The target is the GIY-YIG domain of UvrABC system protein C from Synechococcus sp.: AEPGCYLMRDGDDRILYVGKSKTLRSRVRSYFRSRHDLSPRIRLMTRQVCEIEFIVTDSEAEALALESNLIKNHQPHFNV

The starting antibody Fv, numbered sequentially along each chain, is: VH: EVTLKESGPALVKPTQTLTLTCTFSGFSLSTRRMRAGWIRQPPGKALEWLANIKWNDVKFYNPSLKNRLTISKDTSKNQVVLTMTNMDPVDTATYYCARAKGRFFAVWGQGTMVTVSS VL: DIQMTQSPSSLSASVGDRVTITCLASDDIFFLVAWYQQKPGKAPKLLIYAARNLYSGVPSRFSGSGSGTDYTLTISSLQPEDFATYYCQQTLDYPLTFGGGTKVEIK

Structure prediction before any mutation:
Amino acid sequence: AEPGCYLMRDGDDRILYVGKSKTLRSRVRSYFRSRHDLSPRIRLMTRQVCEIEFIVTDSEAEALALESNLIKNHQPHFNV
Amino acid sequence: EVTLKESGPALVKPTQTLTLTCTFSGFSLSTRRMRAGWIRQPPGKALEWLANIKWNDVKFYNPSLKNRLTISKDTSKNQVVLTMTNMDPVDTATYYCARAKGRFFAVWGQGTMVTVSS
Amino acid sequence: DIQMTQSPSSLSASVGDRVTITCLASDDIFFLVAWYQQKPGKAPKLLIYAARNLYSGVPSRFSGSGSGTDYTLTISSLQPEDFATYYCQQTLDYPLTFGGGTKVEIK
């Protein structure tokens, strides 16, 4: 397990989405399964993804705090 | 239209330091979203990534060559510069600069052939 | 490090043929693969980014597909100007790595 955050960016360094997980690569993989399984919003996002950054943290609590800060600071287009 | 052109010596001797310059036309390096990279290709062989630089001066190097490479930019001259120390005949290759988007290379220079020989 | 294994290393084809080139990544790269075309003595040109997105100006006969570790470049009807060497590149992690290339030759 690797708790932490993931950042999805387009080709112009714009942050599209920030998320957290206790299993980073498995969580990110789920966004890129079959296009038929994904909501229209997720499909629109994944078509734009050109870069994925993983930030491993020491704990889930640190991942939650980091996610909150990243969302606050960057206001990613696809985060609620 | 964005174009890139590499310049530098065609021949260097072993142990010398290679300095290559990439000049951008049709694009200002002062834009906040610019990324550039250097890639080389030995004759008849595959492409090998060397280094990337981002608009905010964050740099990435191929770890197999990390201690030998320095990438920098000079926005006043619209240039990106690669320095590679301690050249060896195995470093003989065509060297390309390229404009990157994310981590792929959208626009490439024509390349410059560098031969390392005594 | 993520290794990219490209196959075949070369192939012979006729104009009009459908051509398929495969890249296998040593780990999941989440669609983050680019494809390049290179003609002798020239720089590579970008064809496809993020597995399936056609770069501006690239003919629609080129397409990309795949997921996970397996990715494919397809030329639906080979044209004379398509005889070249093709490279894949994973764009997920540093160091950035390329496949070994596929030379497409006239049959």

All structures here are modeled, and their effects on binding are estimates that no experiment has tested.

The first mutant, H:R33->N + H:R35->K + L:F30->D, leaves predicted binding about the same (H: and L: mark the binder's heavy and light chains; target residues have no prefix). Lysine keeps the salt bridges to D13 and E51, and H:N33 settles against D12. In CDR-L1, aspartate retains R29 and F32 but loses the ring's contacts with R25, V28, I52 and F54. A new L:D27 bridge to R29 may help compensate. The starting design remains the baseline.

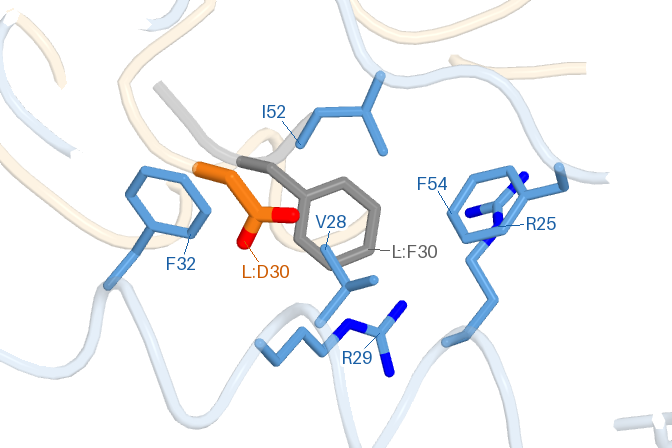
L:F30->D is shown with the old side chain gray, the new one orange, and target R25, V28, R29, F32, I52 and F54 blue. Each close-up shows one of several predicted models, with close polar atoms joined by dashes; some don't hold up in repeat predictions, and the text doesn't count them.

H:K101->E, in CDR-H3, is predicted to weaken binding. Lysine forms a salt bridge with the target loop residue D12, whereas glutamate only grazes G11. The likely cost is trading a complementary charge for a negative one beside an acidic loop.

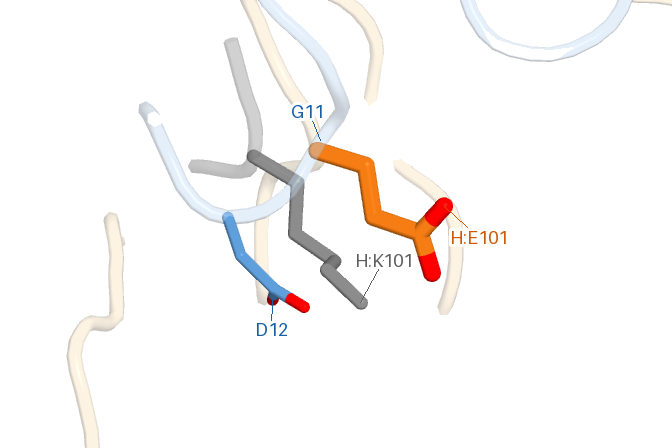
H:K101->E is shown beside target G11 and D12.

L:F30->W + L:A50->E gives a large predicted loss. In the baseline, L:F30 lies across a target helix and strand, while L:A50 sits at the edge of V49. The mutant cannot be placed reliably on the target, so its contacts offer no explanation, and neither swap can be singled out.

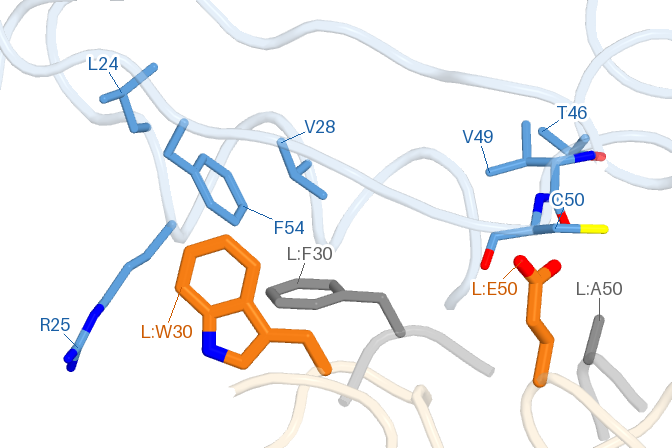
L:F30->W + L:A50->E is shown with target residues including R25, V28, V49, C50 and F54.

With L:L32->P, predicted binding is essentially unchanged. Leucine rests on the strand residues C50, E51 and I52; proline merely brushes F32. The binder shifts, however, and L:F31 picks up V49 and C50, which may offset the lost packing. The swap is not kept.

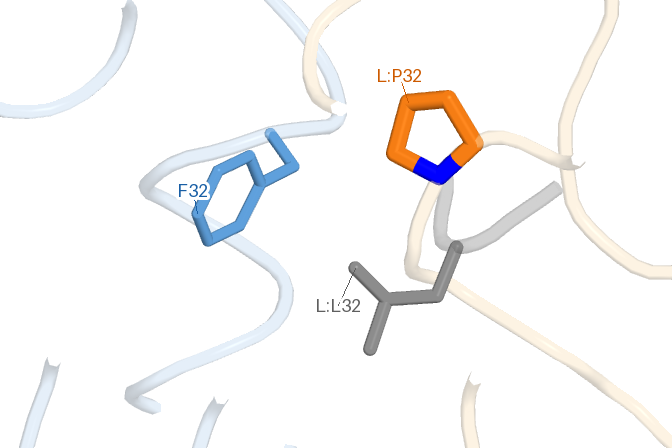
L:L32->P is shown near target F32, with the old binder laid onto the new pose.

H:R103->N makes little predicted difference. The CDR-H3 arginine lies against E51 and forms a salt bridge with it, while asparagine hardly reaches it. This bridge appears dispensable, perhaps because H:R35 also pairs with E51. The baseline keeps arginine.

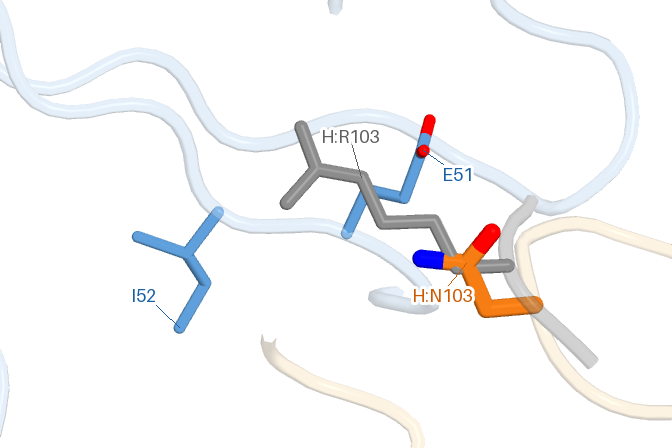
H:R103->N is shown with target E51 and I52.

The mutant H:R103->I + L:F30->Y is a poorer predicted binder. Isoleucine gives up the E51 bridge, and tyrosine holds V28, R29, I52 and F54 but loses R25 and F32, although L:D27 gains a bridge to R25. Since asparagine is tolerated at H:103, the missing E51 bridge alone is an unlikely explanation. The cost could come from the tyrosine hydroxyl, the branched isoleucine, or both.

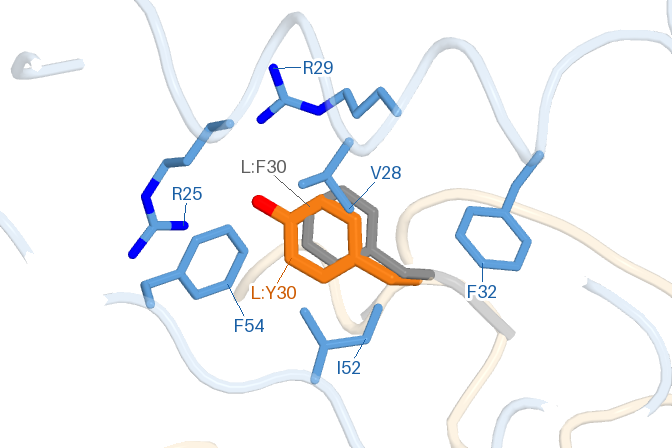
L:F30->Y is shown among target R25, V28, R29, F32, I52 and F54.

H:R33->A + L:A50->V is predicted to bind about as well as the baseline. The old residues only skim D12 and V49, respectively. Now H:A33 sits against D12 and L:V50 against C50, while L:L32 loses E51. New contacts need not add up to a net benefit, and neither swap is carried forward.

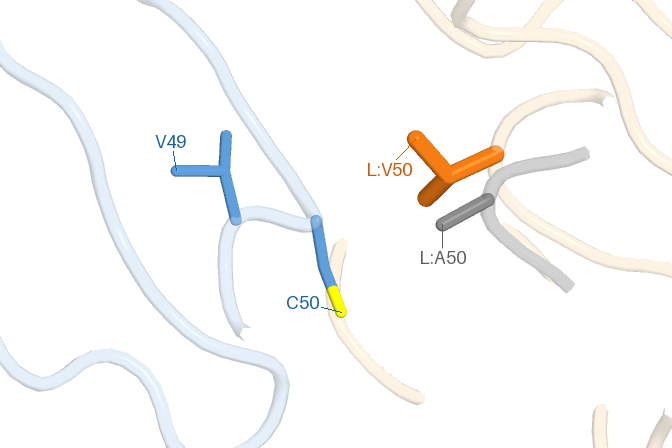
L:A50->V is shown next to target V49 and C50.

For L:D28->Q + L:L92->D, predicted binding is weaker. Glutamine replaces a salt bridge to the helix residue R29 with a hydrogen bond. In CDR-L3, leucine lightly touches R25, I52 and F54, whereas aspartate keeps only a marginal contact with R25. Either losing the charge pair or putting a carboxylate near hydrophobic residues could be responsible.

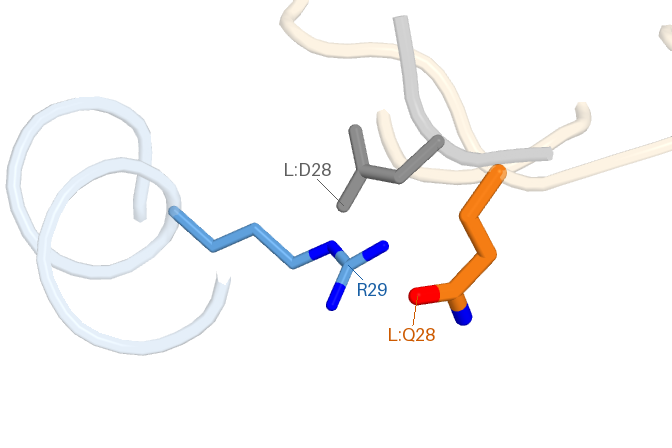
L:D28->Q is shown with target R29.

L:F30->M + L:F31->L + L:D93->R brings a predicted gain and becomes the baseline. Methionine keeps V28, R29, F32 and I52 while releasing R25 and F54, and leucine preserves the contact with F32. Arginine replaces the salt bridge to R25 with a close approach of like charges, and H:R35 also comes near R9. These contacts do not explain the gain. Flexible aliphatic side chains may fit the helix better than rings do, but no swap is isolated here.

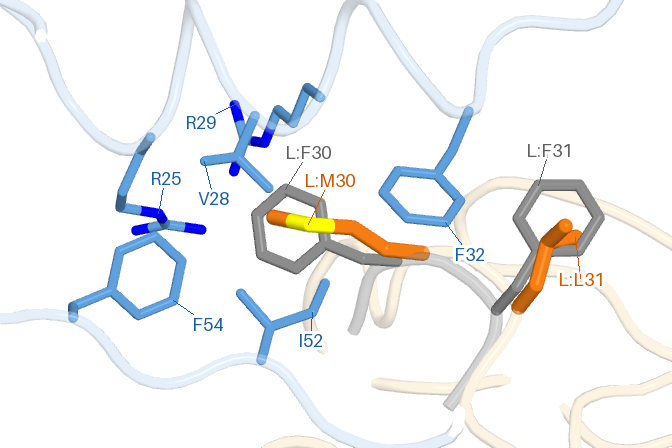
L:F30->M + L:F31->L is shown with target R25, V28, R29, F32, I52 and F54.

H:R103->N + L:D28->Q + L:M30->W is predicted to bind worse than this baseline. Asparagine loses the bridge to E51, and glutamine loses the bridge to R29 without finding a stable partner. Tryptophan reaches R25 and F54 but leaves I52. The heavy-chain swap is neutral alone in the starting design, so suspicion falls on the light-chain pair, each also present in an earlier predicted loss.

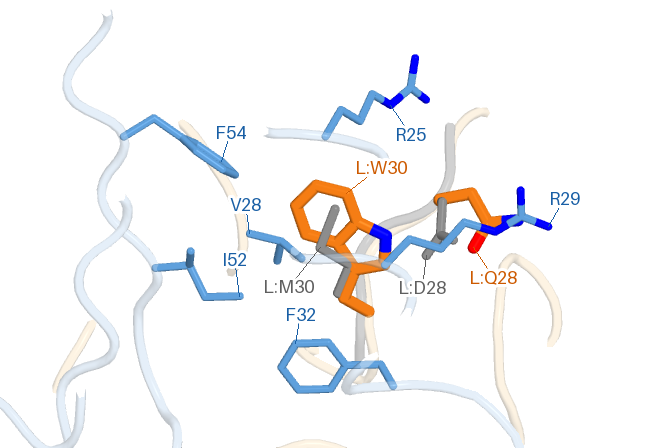
L:D28->Q + L:M30->W is shown with target R25, V28, R29, F32, I52 and F54.

H:G102->K + L:D27->Y + L:A50->G is predicted to weaken binding greatly. In the baseline, H:G102 lies just within reach of G11 and E51, L:D27 bridges to R25 and R29, and L:A50 borders V49. The mutant has no dependable modeled placement. Crowding by lysine and removal of the acidic partner for the helix are plausible causes, but remain conjecture.

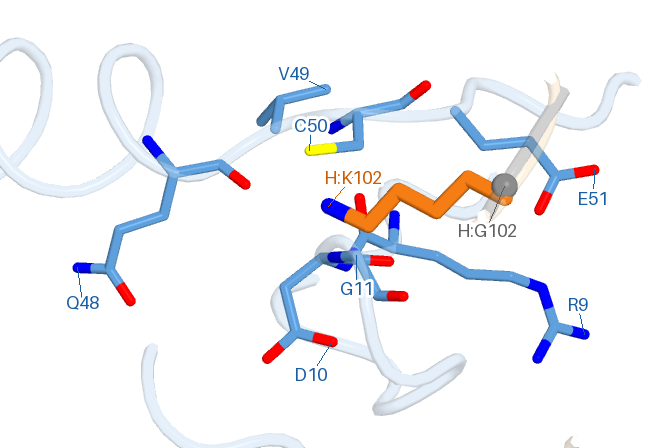
H:G102->K is laid onto the baseline's pose, with target residues including R9, G11, C50 and E51.

With L:L31->M + L:R93->D, predicted binding is stronger, and both swaps join the baseline. Methionine, like leucine, lies against F32. Restoring aspartate turns the like-charge pairing with R25 back into a salt bridge, and L:M30 now also reaches R25 and F54. Better charge matching is a reasonable explanation, though its share cannot be separated from that of L:M31.

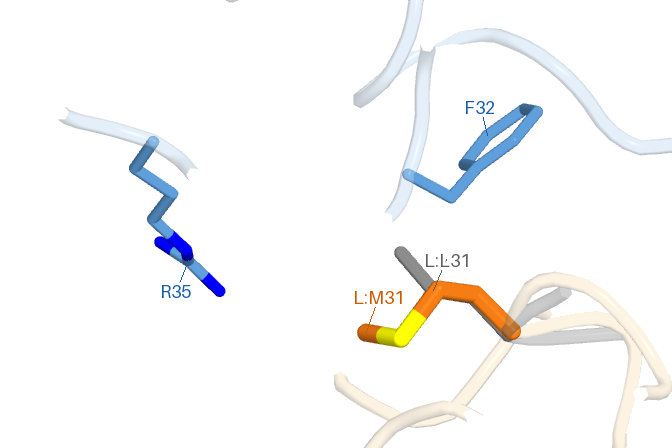
L:L31->M is shown beside target F32 and R35.

L:Y49->F + L:T91->M produces no clear predicted change. The framework ring at L:49 contacts C50 with or without its hydroxyl, and L:M91 makes fuller contact with C50 than threonine does. Meanwhile L:M30 loses R25 and F54, and L:L32 loses E51, so the packing changes may cancel. The baseline stands.

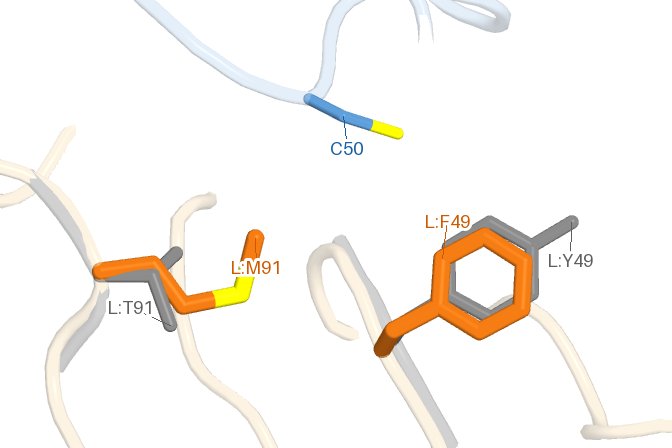
L:Y49->F + L:T91->M is shown around target C50.

The mutant H:G102->A is a better predicted binder and becomes the baseline. Glycine makes only glancing contact with G11 and E51, whereas alanine rests against C50. H:R35 also no longer sits close to the like-charged R9. The added methyl group probably fills a small space, and it may also steady CDR-H3.

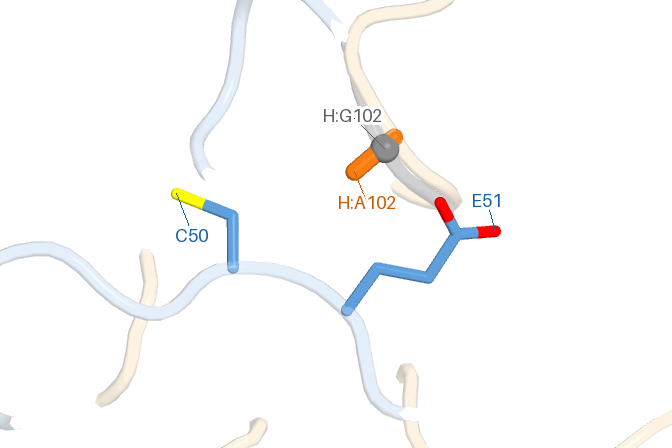
H:G102->A is shown with target C50 and E51.

H:A102->R causes a large predicted loss. Arginine retains C50, extends to G11, and forms salt bridges with D13 and E51, but it also approaches the positive R9. Repulsion and the difficulty of fitting a long, charged side chain here may outweigh those bridges. That reading agrees with the lysine-containing mutant, and alanine stays.

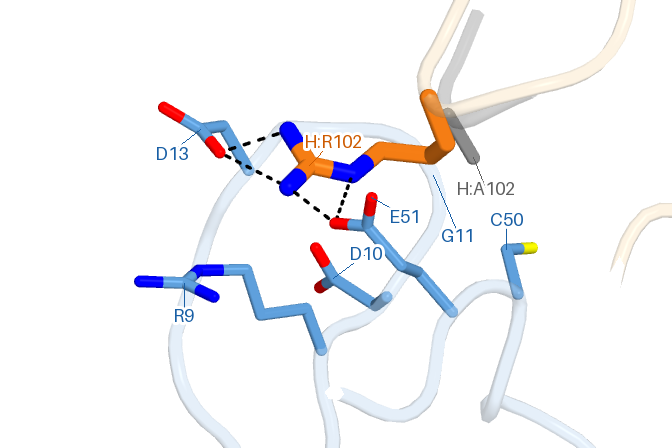
H:A102->R is shown among target R9, D10, G11, D13, C50 and E51.

The best design overall carries H:G102->A + L:F30->M + L:F31->M. It has a confidently modeled interface and is predicted to bind far better than the start: VH: EVTLKESGPALVKPTQTLTLTCTFSGFSLSTRRMRAGWIRQPPGKALEWLANIKWNDVKFYNPSLKNRLTISKDTSKNQVVLTMTNMDPVDTATYYCARAKARFFAVWGQGTMVTVSS VL: DIQMTQSPSSLSASVGDRVTITCLASDDIMMLVAWYQQKPGKAPKLLIYAARNLYSGVPSRFSGSGSGTDYTLTISSLQPEDFATYYCQQTLDYPLTFGGGTKVEIK

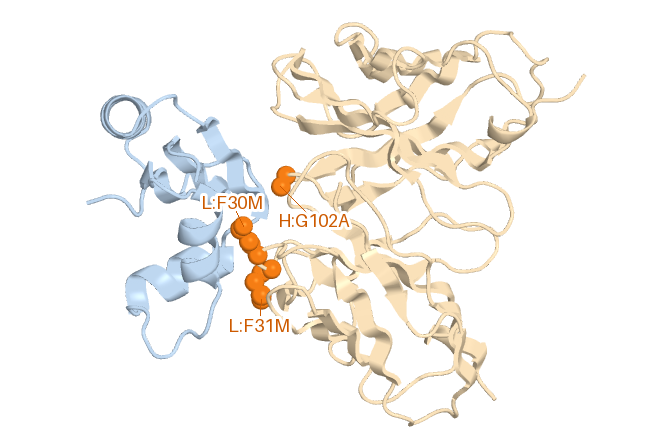
The whole final complex is shown with the target pale blue, the binder pale orange, and the side chains that differ from the start as orange spheres.

For this target, the predictions favor a binder that matches two oppositely charged regions and packs against the surface between them. The acidic D12, D13 and E51 take positive partners from H:R35, H:K101 and H:R103, with H:W55 lying against D13. Reversing the charge at H:101 is a predicted loss, whereas the bridge from H:103 appears optional. The helix bearing R25 and R29 generally suits acidic light-chain residues at L:27, L:28 and L:93. That evidence comes from combined swaps, however: one predicted gain includes arginine at L:93, and in the final model L:D28 touches R29 without a salt bridge.

For packing, the favored design places flexible, hydrophobic methionines at L:30 and L:31, together covering V28, F32 and I52. H:F104, L:L32, L:Y49 and L:L92 line the strand from C50 to I52. The clearest single preference is at H:102, where the small alanine is favored over both glycine and arginine.

The predictions argue against long, positive side chains at H:102. More tentatively, since these swaps never appear alone, they also disfavor tryptophan or tyrosine at L:30 and glutamine at L:28.